Target, an immunoglobulin-like domain-containing protein from Gammaproteobacteria: TNLSLSATGSVAEGGQITYTATLTNASGSPVTVTLSNGAVITIKAGETTGTVNVPAPADDVYKDAGTVQATISSATGGNFEKLVSSTTPAVI

Starting antibody Fv, numbered sequentially along each chain: VH: EVQLVESGGGLVQPGGSLRLSCAASGFTFSRYYMHWVRQAPGKGLEWVARISQRRGRTRYADSVKGRFTISADTSKNTAYLQMNSLRAEDTAVYYCARQDGGGGGSGQGLDYWGQGTLVTVSS VL: DIQMTQSPSSLSASVGDRVTITCRASQDIDKGDFSFLAWYQQKPGKAPKLLIYWASRLESGVPSRFSGSGSGTDFTLTISSLQPEDFATYYCQQSRSLLWTFGQGTKVEIK

In silico complex, binder last:
């Protein structure tokens, strides 16, 4: 089972970035994904995706959207024989 | 290895001017916001200024607005603080520090700081 | 401006003690589920070091005996078992407004 991370959302002043963690196969138990920025995503049992909304890094970062990124730091939970986490940064 | 090295501190008379430099290395400079934070002898930390390097957007503490100018030169990986109309109360160690502008870590925290450079404003 | 008030201003403690430092903001510094509060450690003659961001997230490389809690206007830094290297001054700092402010600091000294 593979785990990947993507990012969308507004980076305008006061905006939020939505990070989405995606599994290729659902698990019978929750999967907890920790990002390099410290945010945590929970993928519920039986689901393949989970999200978290984090504040934009600063009030004027929306013009720097190409630099907004995070990576998967760790993933725990789920009863996978093998879980492979993508190292590709999520960028907007 | 991330490094931030301040320079340009020294003794200056009231009303004088001084330019501080913060030379950065070991990271992608343009992805970080640069800050100046100062600390008067025996006192706490006071935030001074920030620059968003890609856009050149700046913010200043009220105590320095109109007198200090933060800038950056991405070709030299260096941030600057131009300090004009200096007063005795500007006497402090001046630190530069970085903030991840790409959302990659540490929230809005200042995750690396230089060693500081001392500015003394005295007759 | 958002004022940040720390308590106590100083304290004396022994190695192994549990230490608690509080920080109060003059107004709410939350947005959504996140508190715009950081904690820093500073030893004499050295630059500050980031310990905690978003009130409770531990910065990489910081020992797990440090923890942060709180939301809204009231925040706490806890050191669960004080070590010799933890004698320092601690600052809270808000980044909710465009004008960043630090608390006045809390000095932790050897008893």
């Amino acid at each position: 089972t593979n785990l990947s991370l993507s990012a969308t959302g507004s980076v305008a002043e006061g905006g939020q970035i939505t990070y989405t963690a995606t599994l290729t196969n659902a698990s019978g138990s929750p999967v907890t994904v920790t990002l390099s920025n410290g945010a945590v995503i929970t993928i519920k049992a039986g689901e393949t995706t989970g999200t978290v909304n984090v504040p934009a890094p600063a009030d004027d970062v929306y013009k720097d959207a190409g630099t907004v990124q995070a990576t998967i730091s760790s993933a725990t939970g789920g009863n996978f024989e093998k879980l492979v986490s993508s190292t590709t940064p999520a960028v907007i | 290895e991330v490094q931030l090295v301040e320079s340009g501190g020294g003794l200056v008379q009231p009303g004088g001017s001084l330019r501080l430099s913060c030379a950065a290395s070991g990271f992608t400079f343009s992805r970080y916001y640069m800050h100046w934070v100062r600390q008067a002898p025996g006192k706490g930390l006071e935030w001074v200024a920030r620059i968003s390097q890609r856009r050149g957007r700046t913010r200043y503490a009220d105590s320095v607005k109109g007198r200090f100018t933060i800038s950056a030169d991405t070709s030299k990986n260096t941030a600057y603080l131009q300090m004009n109309s200096l007063r005795a109360e500007d006497t402090a160690v001046y630190y530069c520090a970085r903030q991840d502008g790409g959302g990659g870590g540490s929230g809005q925290g200042l995750d690396y700081w230089g060693q500081g450079t001392l500015v003394t404003v005295s007759s | 401006d958002i004022q940040m008030t720390q308590s106590p201003s100083s304290l004396s403690a022994s190695v192994g003690d549990r230490v608690t430092i509080t920080c109060r903001a003059s107004q709410d510094i939350d947005k959504g589920d996140f508190s715009f509060l950081a904690w820093y450690q500073q030893k004499p003659g050295k630059a500050p070091k980031l310990l905690i961001y978003w009130a409770s997230r531990l910065e990489s490389g910081v020992p797990s005996r440090f923890s942060g809690s709180g939301s809204g206007t009231d925040f706490t830094l806890t050191i669960s078992s004080l070590q010799p290297e933890d004698f320092a001054t601690y600052y809270c700092q808000q980044s909710r407004s465009l004008l960043w402010t630090f608390g006045q600091g809390t000095k932790v000294e050897i008893k």

Every structure here is computed, and every verdict on binding comes from a predicted interface score, not a measurement.

## Trial 1: Arginine and threonine

Heavy-chain S52 grazes target D60, while the backbone of heavy-chain G104, in CDR-H3, hydrogen-bonds to target S36 and Q69. What does heavy-chain S52R/G104T do?

Prediction: It ranks worse than the starting design, which remains the incumbent. No reliable pose emerges, so the new contacts are unknown and either mutation could be responsible.

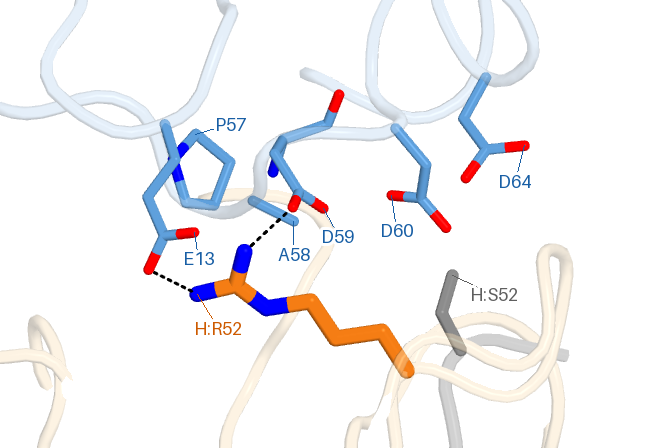
Heavy-chain S52R near target D59 and D60, with the old side chain gray, the new one orange and target residues blue. Only one of the repeated predictions is pictured each time, with dashes for its possible hydrogen bonds; the description keeps to bonds found in a majority of the models.

## Trial 2: Histidine and tyrosine

Heavy-chain R50, in CDR-H2, forms salt bridges with target D59 and D60, and heavy-chain G105 brushes target S36 and N37. How does heavy-chain R50H/G105Y fare?

Prediction: Predicted binding is weaker, and the pose is uncertain. Histidine is shorter than arginine and mostly neutral, so reduced attraction to the aspartates may contribute.

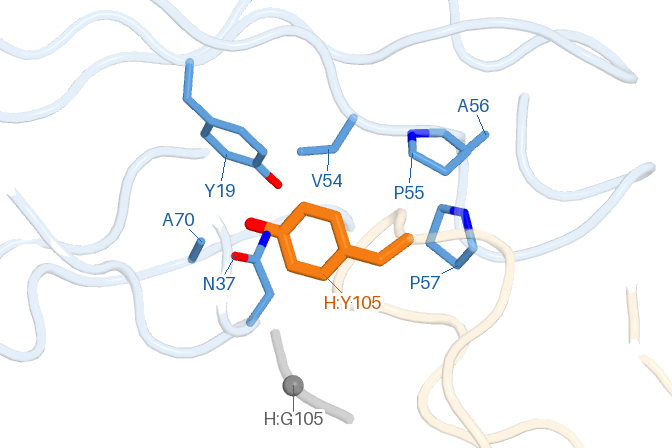
Heavy-chain G105Y laid onto the incumbent's pose, near target Y19, N37 and P57.

## Trial 3: Within CDR-H3

Heavy-chain G104 bonds through its backbone to target S36 and Q69, while heavy-chain S106 only skims target N37. What follows from heavy-chain G104E/S106Y?

Prediction: The variant is inferior by the score and cannot be placed confidently. Larger side chains may crowd the loop, and glutamate may suit this acidic site poorly.

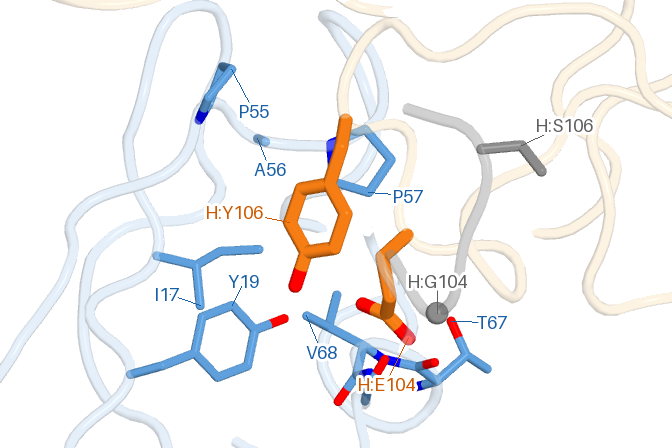
Heavy-chain G104E/S106Y overlaid on the incumbent's pose, near target Y19, P57 and Q69.

## Trial 4: Two positive charges

Heavy-chain G102 shares a backbone hydrogen bond with target Q69, and light-chain F34, in CDR-L1, rests against target V54 and P55. What happens with heavy-chain G102R and light-chain F34K?

Prediction: The pair ranks far worse, with no dependable pose. A charge against nonpolar valine and proline could be costly, though the lysine's effect cannot be separated from the arginine's.

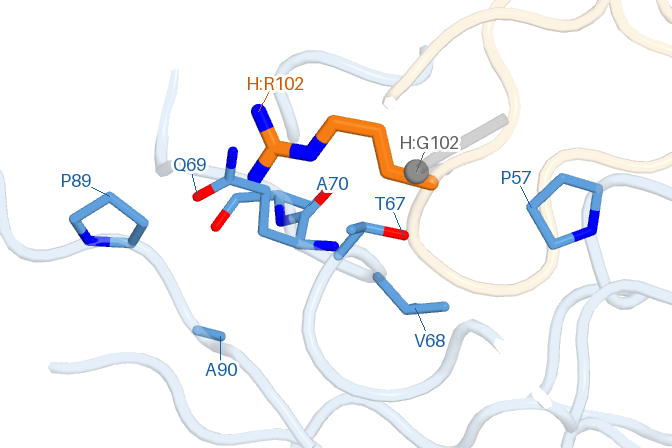
Heavy-chain G102R placed on the incumbent's pose, near target T67, V68 and Q69.

## Trial 5: CDR-H1 and CDR-L3

Heavy-chain R31 hydrogen-bonds to the backbone of target T67, and light-chain L98 lies against target D59. Where do heavy-chain R31A and light-chain L98H leave the design?

Prediction: It comes out behind. Alanine cannot supply a side-chain hydrogen bond, but without a trustworthy structure that is only a possible cause.

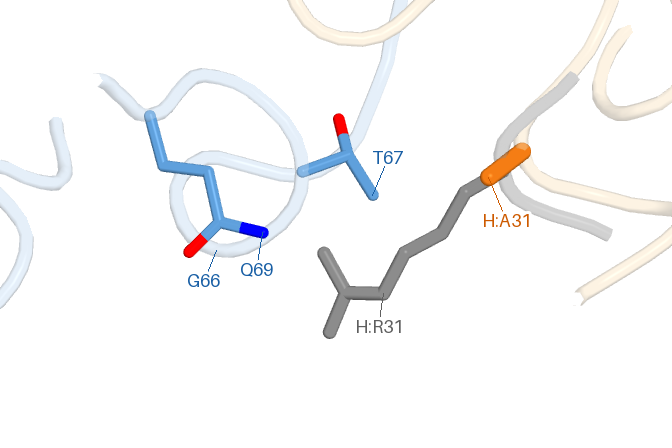
Heavy-chain R31A beside target G66, T67 and Q69.

## Trial 6: Two serines

Heavy-chain G105 lightly touches target S36 and N37, while light-chain R57, in CDR-L2, hydrogen-bonds to the backbone of target G38. How do heavy-chain G105S and light-chain R57S compare?

Prediction: They rank about level with the incumbent and are not kept. Heavy-chain S105 has the same faint contacts, and light-chain S57 merely grazes target G38. Elsewhere, heavy-chain Y33 gains a hydrogen bond to target D60, and heavy-chain R55 no longer sits near the like charge of target K63. The lost bond may be dispensable, or these shifts may offset it.

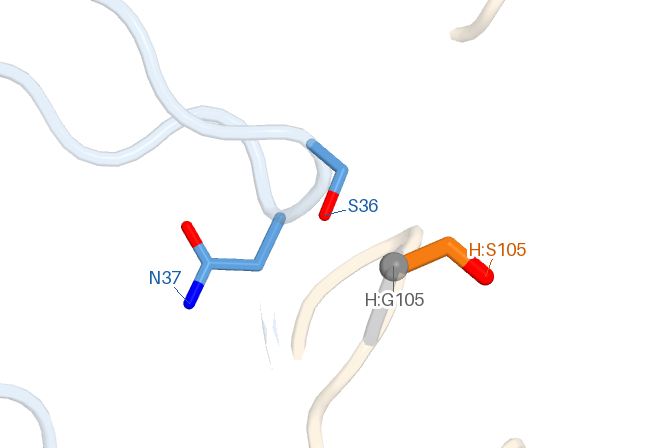
Heavy-chain G105S beside target S36 and N37.

## Trial 7: CDR-H3 and CDR-L1

Heavy-chain G101 skims target P57 and V61, as heavy-chain G105 does target S36 and N37. Heavy-chain Q108 hydrogen-bonds to the target backbone at A56 and P57, and light-chain F36 leans on target P55. What comes of heavy-chain G101L/G105F/Q108G with light-chain F36P?

Prediction: The design ranks worse, and its pose is unresolved. Glycine lacks glutamine's hydrogen-bonding side chain and proline may distort CDR-L1, but no single mutation can be blamed.

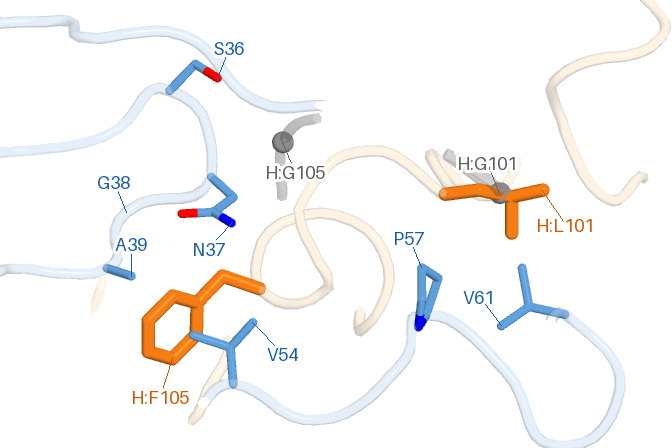
Heavy-chain G101L/G105F superimposed on the incumbent's pose, near target N37, P57 and V61.

## Trial 8: Three loops

Heavy-chain R55 contacts target K63, a like charge. Light-chain K31 touches and hydrogen-bonds to target G14, light-chain F34 covers target V54 and P55, and light-chain W54 spans target N37, G38, A39 and V54. What about heavy-chain R55N with light-chain K31H/F34I/W54Y?

Prediction: Predicted binding is much weaker, and no contacts can be assigned reliably. Tyrosine may fail to replace tryptophan's broad face, although the other mutations could matter as much.

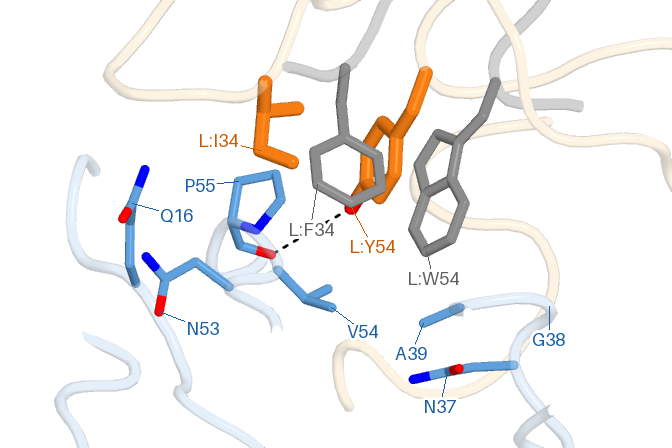
Light-chain F34I/W54Y near target N37, G38, A39, V54 and P55.

## Trial 9: Loops and framework

Heavy-chain G101 brushes target P57 and V61, and heavy-chain G105 brushes target S36 and N37. Light-chain Y53, in the framework, lies on target N37 and G38 and hydrogen-bonds to the former's backbone, while light-chain R57 bonds to the latter's. How does heavy-chain G101E/G105Y with light-chain Y53S/R57Q rank?

Prediction: It is inferior by the score, with no settled pose. Serine is probably too short to reproduce the framework tyrosine's contacts, one of several possible costs.

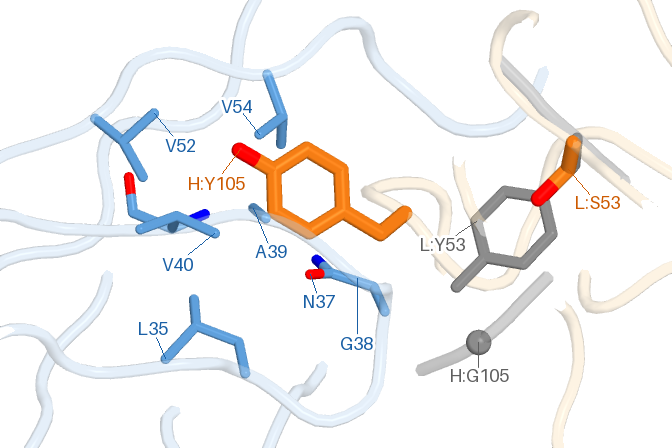
Heavy-chain G105Y and light-chain Y53S laid onto the incumbent's pose, near target N37, G38 and A39.

## Trial 10: Both third loops

Heavy-chain Q99 hydrogen-bonds to the backbone of target P57, and light-chain L98 contacts target D59. What do heavy-chain Q99T and light-chain L98H bring?

Prediction: They come out behind, and the geometry is uncertain. Threonine may not reach the target backbone. Light-chain L98H has now featured in two setbacks, but never alone.

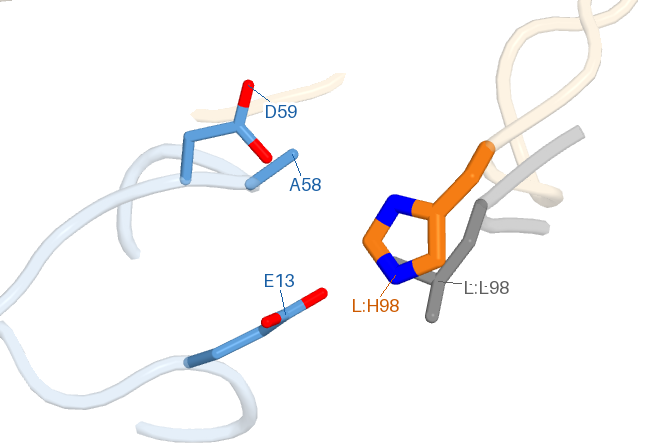
Light-chain L98H beside target E13, A58 and D59.

## Trial 11: Basic residues and a glycine

Heavy-chain R50 makes salt bridges to target D59 and D60, and heavy-chain R57 to target D60. Heavy-chain G104 hydrogen-bonds to target S36 and Q69, and light-chain K31 to target G14. What results from heavy-chain R50N/R57H/G104H with light-chain K31S?

Prediction: Weaker binding is predicted. Although no firm pose is available, removing two positive charges opposite the aspartates is a plausible reason.

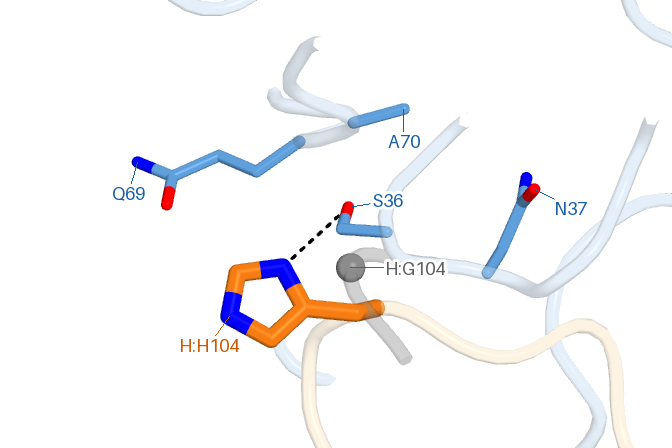
Heavy-chain G104H near target S36, N37, Q69 and A70.

## Trial 12: A charge reversal and a methyl group

Heavy-chain R54 rests on target D64 and T67, and the backbone of heavy-chain G103 hydrogen-bonds to target N37. Where does heavy-chain R54E/G103A land?

Prediction: It ranks worse, without a convincing pose. Glutamate could be repelled by target D64, while the alanine's share is unknown.

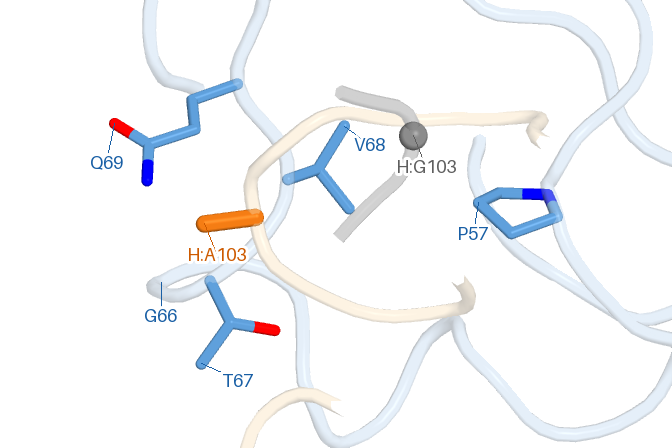
Heavy-chain G103A overlaid on the incumbent's pose, near target P57, T67 and Q69.

## Trial 13: Lysine, phenylalanine and asparagines

Heavy-chain R57 forms a salt bridge with target D60, and heavy-chain D100 just reaches target P57. Hydrogen bonds link heavy-chain G104 to target S36 and Q69, and light-chain K31 to target G14. How does heavy-chain R57K/D100N/G104F with light-chain K31N do?

Prediction: It falls behind the incumbent, its contacts undetermined. Every variant replacing heavy-chain G104 has ranked worse, which suggests that the loop needs glycine's small size or flexibility there, though other mutations always came along.

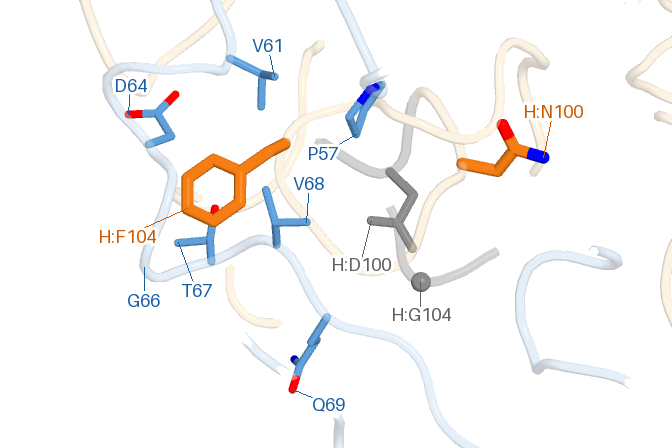
Heavy-chain D100N/G104F placed on the incumbent's pose, near target P57, V61 and Q69.

## Trial 14: Arginine and glycine

Heavy-chain G102 pairs with the backbone of target Q69, and light-chain F34 covers target V54 and P55. What if heavy-chain G102R comes with light-chain F34G?

Prediction: The variant is inferior by the score, again lacking a reliable pose. The drop is smaller than in trial 4, which differs only at light-chain position 34, so lysine there seems more costly than having no side chain.

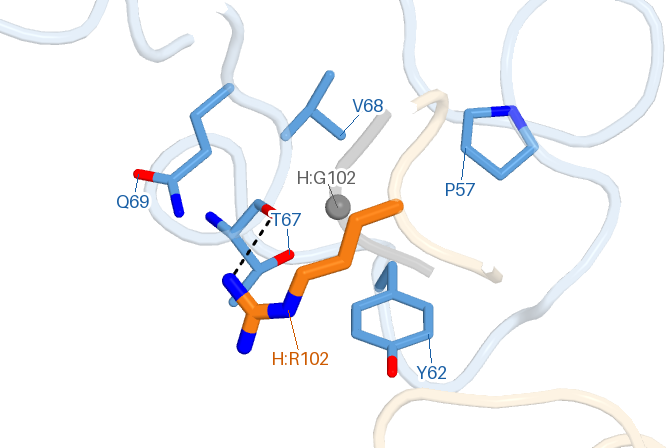
Heavy-chain G102R near target Y62, T67 and Q69.

## Trial 15: Tyrosine and branched side chains

Heavy-chain G102 bonds to the backbone of target Q69, and light-chain R57 to that of target G38. Light-chain F34 and F36 meet target P55, the former also reaching target V54. What does heavy-chain G102Y with light-chain F34V/F36L/R57I do?

Prediction: It ranks far better and becomes the incumbent, carrying all four mutations forward. Heavy-chain Y102 keeps the backbone bond and adds packing against target T67. Light-chain V34 and L36 still contact target P55, and light-chain I57 sits on target G38. Light-chain K31 gains contact with target Q16 and P55, and light-chain D33 with target V52. Heavy-chain R55 leaves target K63, and heavy-chain G103 loses its bond to target N37.

Smaller nonpolar side chains may let CDR-L1 settle closer while tyrosine adds buried surface, but the credit belongs to the set.

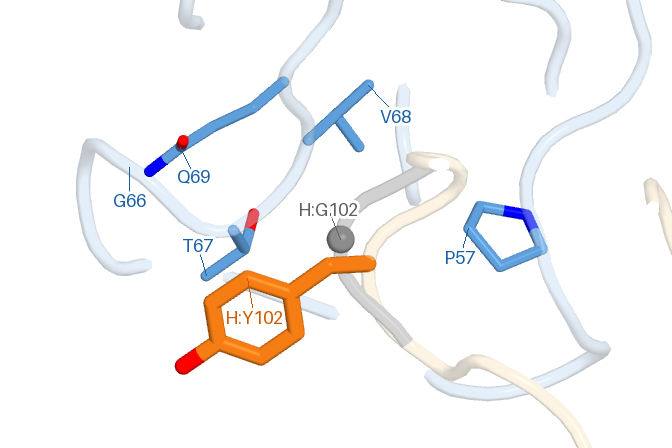
Heavy-chain G102Y beside target T67, V68 and Q69.

## Trial 16: Either side of the tyrosine

In the new incumbent, heavy-chain G101 grazes target P57 and Y62, and heavy-chain G103 faintly contacts target Y19, N37, P57 and Q69. How does heavy-chain G101A/G103I compare?

Prediction: Predicted binding is stronger, and both mutations join the incumbent. Each new residue forms a backbone-to-backbone hydrogen bond with target Y62, and heavy-chain I103 nestles among target V11, V61, K63 and Q69. Heavy-chain Y33 gains a hydrogen bond to the backbone of target D59, and heavy-chain R55 gains a hydrogen bond and a salt bridge to target D60. Light-chain Y53 loses its packing against target N37. Isoleucine may anchor the loop in a partly nonpolar patch, though neither mutation is tested alone.

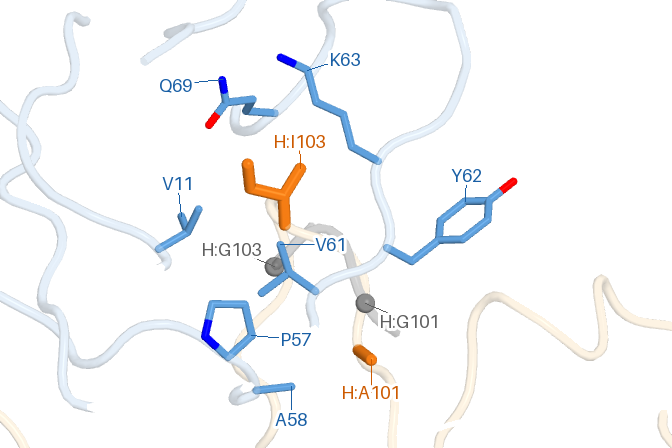
Heavy-chain G101A/G103I near target V11, V61, Y62, K63 and Q69.

## Trial 17: CDR-H1 and CDR-H3

Heavy-chain T28 skims target Y62, against which heavy-chain R31 now rests. Heavy-chain Y33 lies on target A58 and D60 and hydrogen-bonds to target D59 and D60, while heavy-chain G105 brushes target N37 and P57. What happens with heavy-chain T28L/R31W/Y33R/G105M?

Prediction: It comes out far behind, and the incumbent stays. Heavy-chain L28 makes no consistent contact, heavy-chain W31 hardly reaches target Y62, and heavy-chain M105 only grazes target N37 and Q69. Heavy-chain R33 forms a salt bridge with target D59, but heavy-chain R55 loses its own with target D60. The new charge pair probably cannot repay the lost packing and hydrogen bonds.

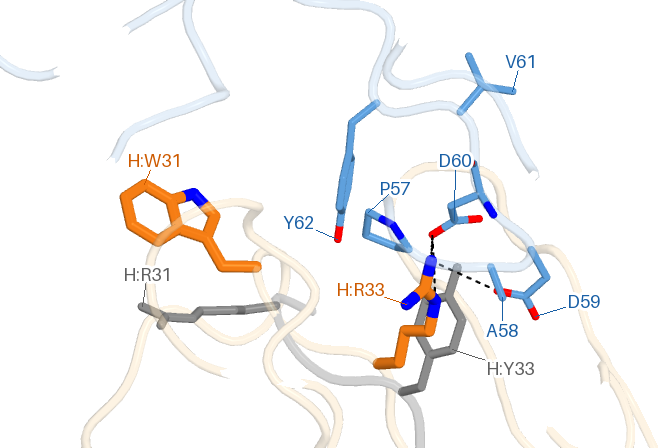
Heavy-chain R31W/Y33R near target A58, D59, D60 and Y62.

## What does this target want?

The best design is that of trial 16, with heavy-chain G101A/G102Y/G103I and light-chain F34V/F36L/R57I. It ranks far better than the start, and its interface is predicted with moderate confidence.

Final sequence: VH: EVQLVESGGGLVQPGGSLRLSCAASGFTFSRYYMHWVRQAPGKGLEWVARISQRRGRTRYADSVKGRFTISADTSKNTAYLQMNSLRAEDTAVYYCARQDAYIGGSGQGLDYWGQGTLVTVSS VL: DIQMTQSPSSLSASVGDRVTITCRASQDIDKGDVSLLAWYQQKPGKAPKLLIYWASILESGVPSRFSGSGSGTDFTLTISSLQPEDFATYYCQQSRSLLWTFGQGTKVEIK

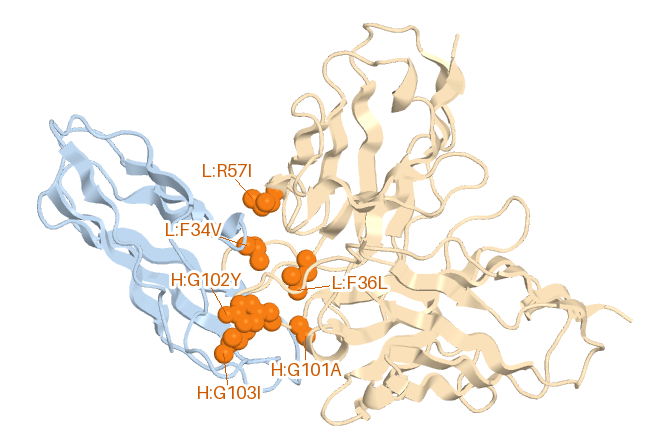
The whole final complex, with the target pale blue, the binder pale orange and side chains that differ from the start as orange spheres.

The predictions favor positive charge opposite target E13, D59 and D60, supplied by heavy-chain R50, R55, R57 and R59. Nearby they favor heavy-chain Y33, which both packs and hydrogen-bonds, with heavy-chain R31 and R54 against target Y62. In CDR-H3, the preferred combination is small heavy-chain A101, aromatic Y102 and branched I103, which bond to the target backbone at Y62 and V68, followed by glycine at 104 and a small residue at 105.

From the light chain, the predictions favor compact nonpolar V34 and L36 against target P55, with light-chain K31 and D33 bonding to the target backbone at G14 and N53. Light-chain Y53, W54 and I57 bring aromatic and aliphatic surface to target N37 through A39.

They disfavor stripping positive charge from CDR-H2, adding bulk at heavy-chain 104 or 105, and placing lysine at light-chain 34. Because every trial combines mutations, most of these preferences are inferences from groups of changes.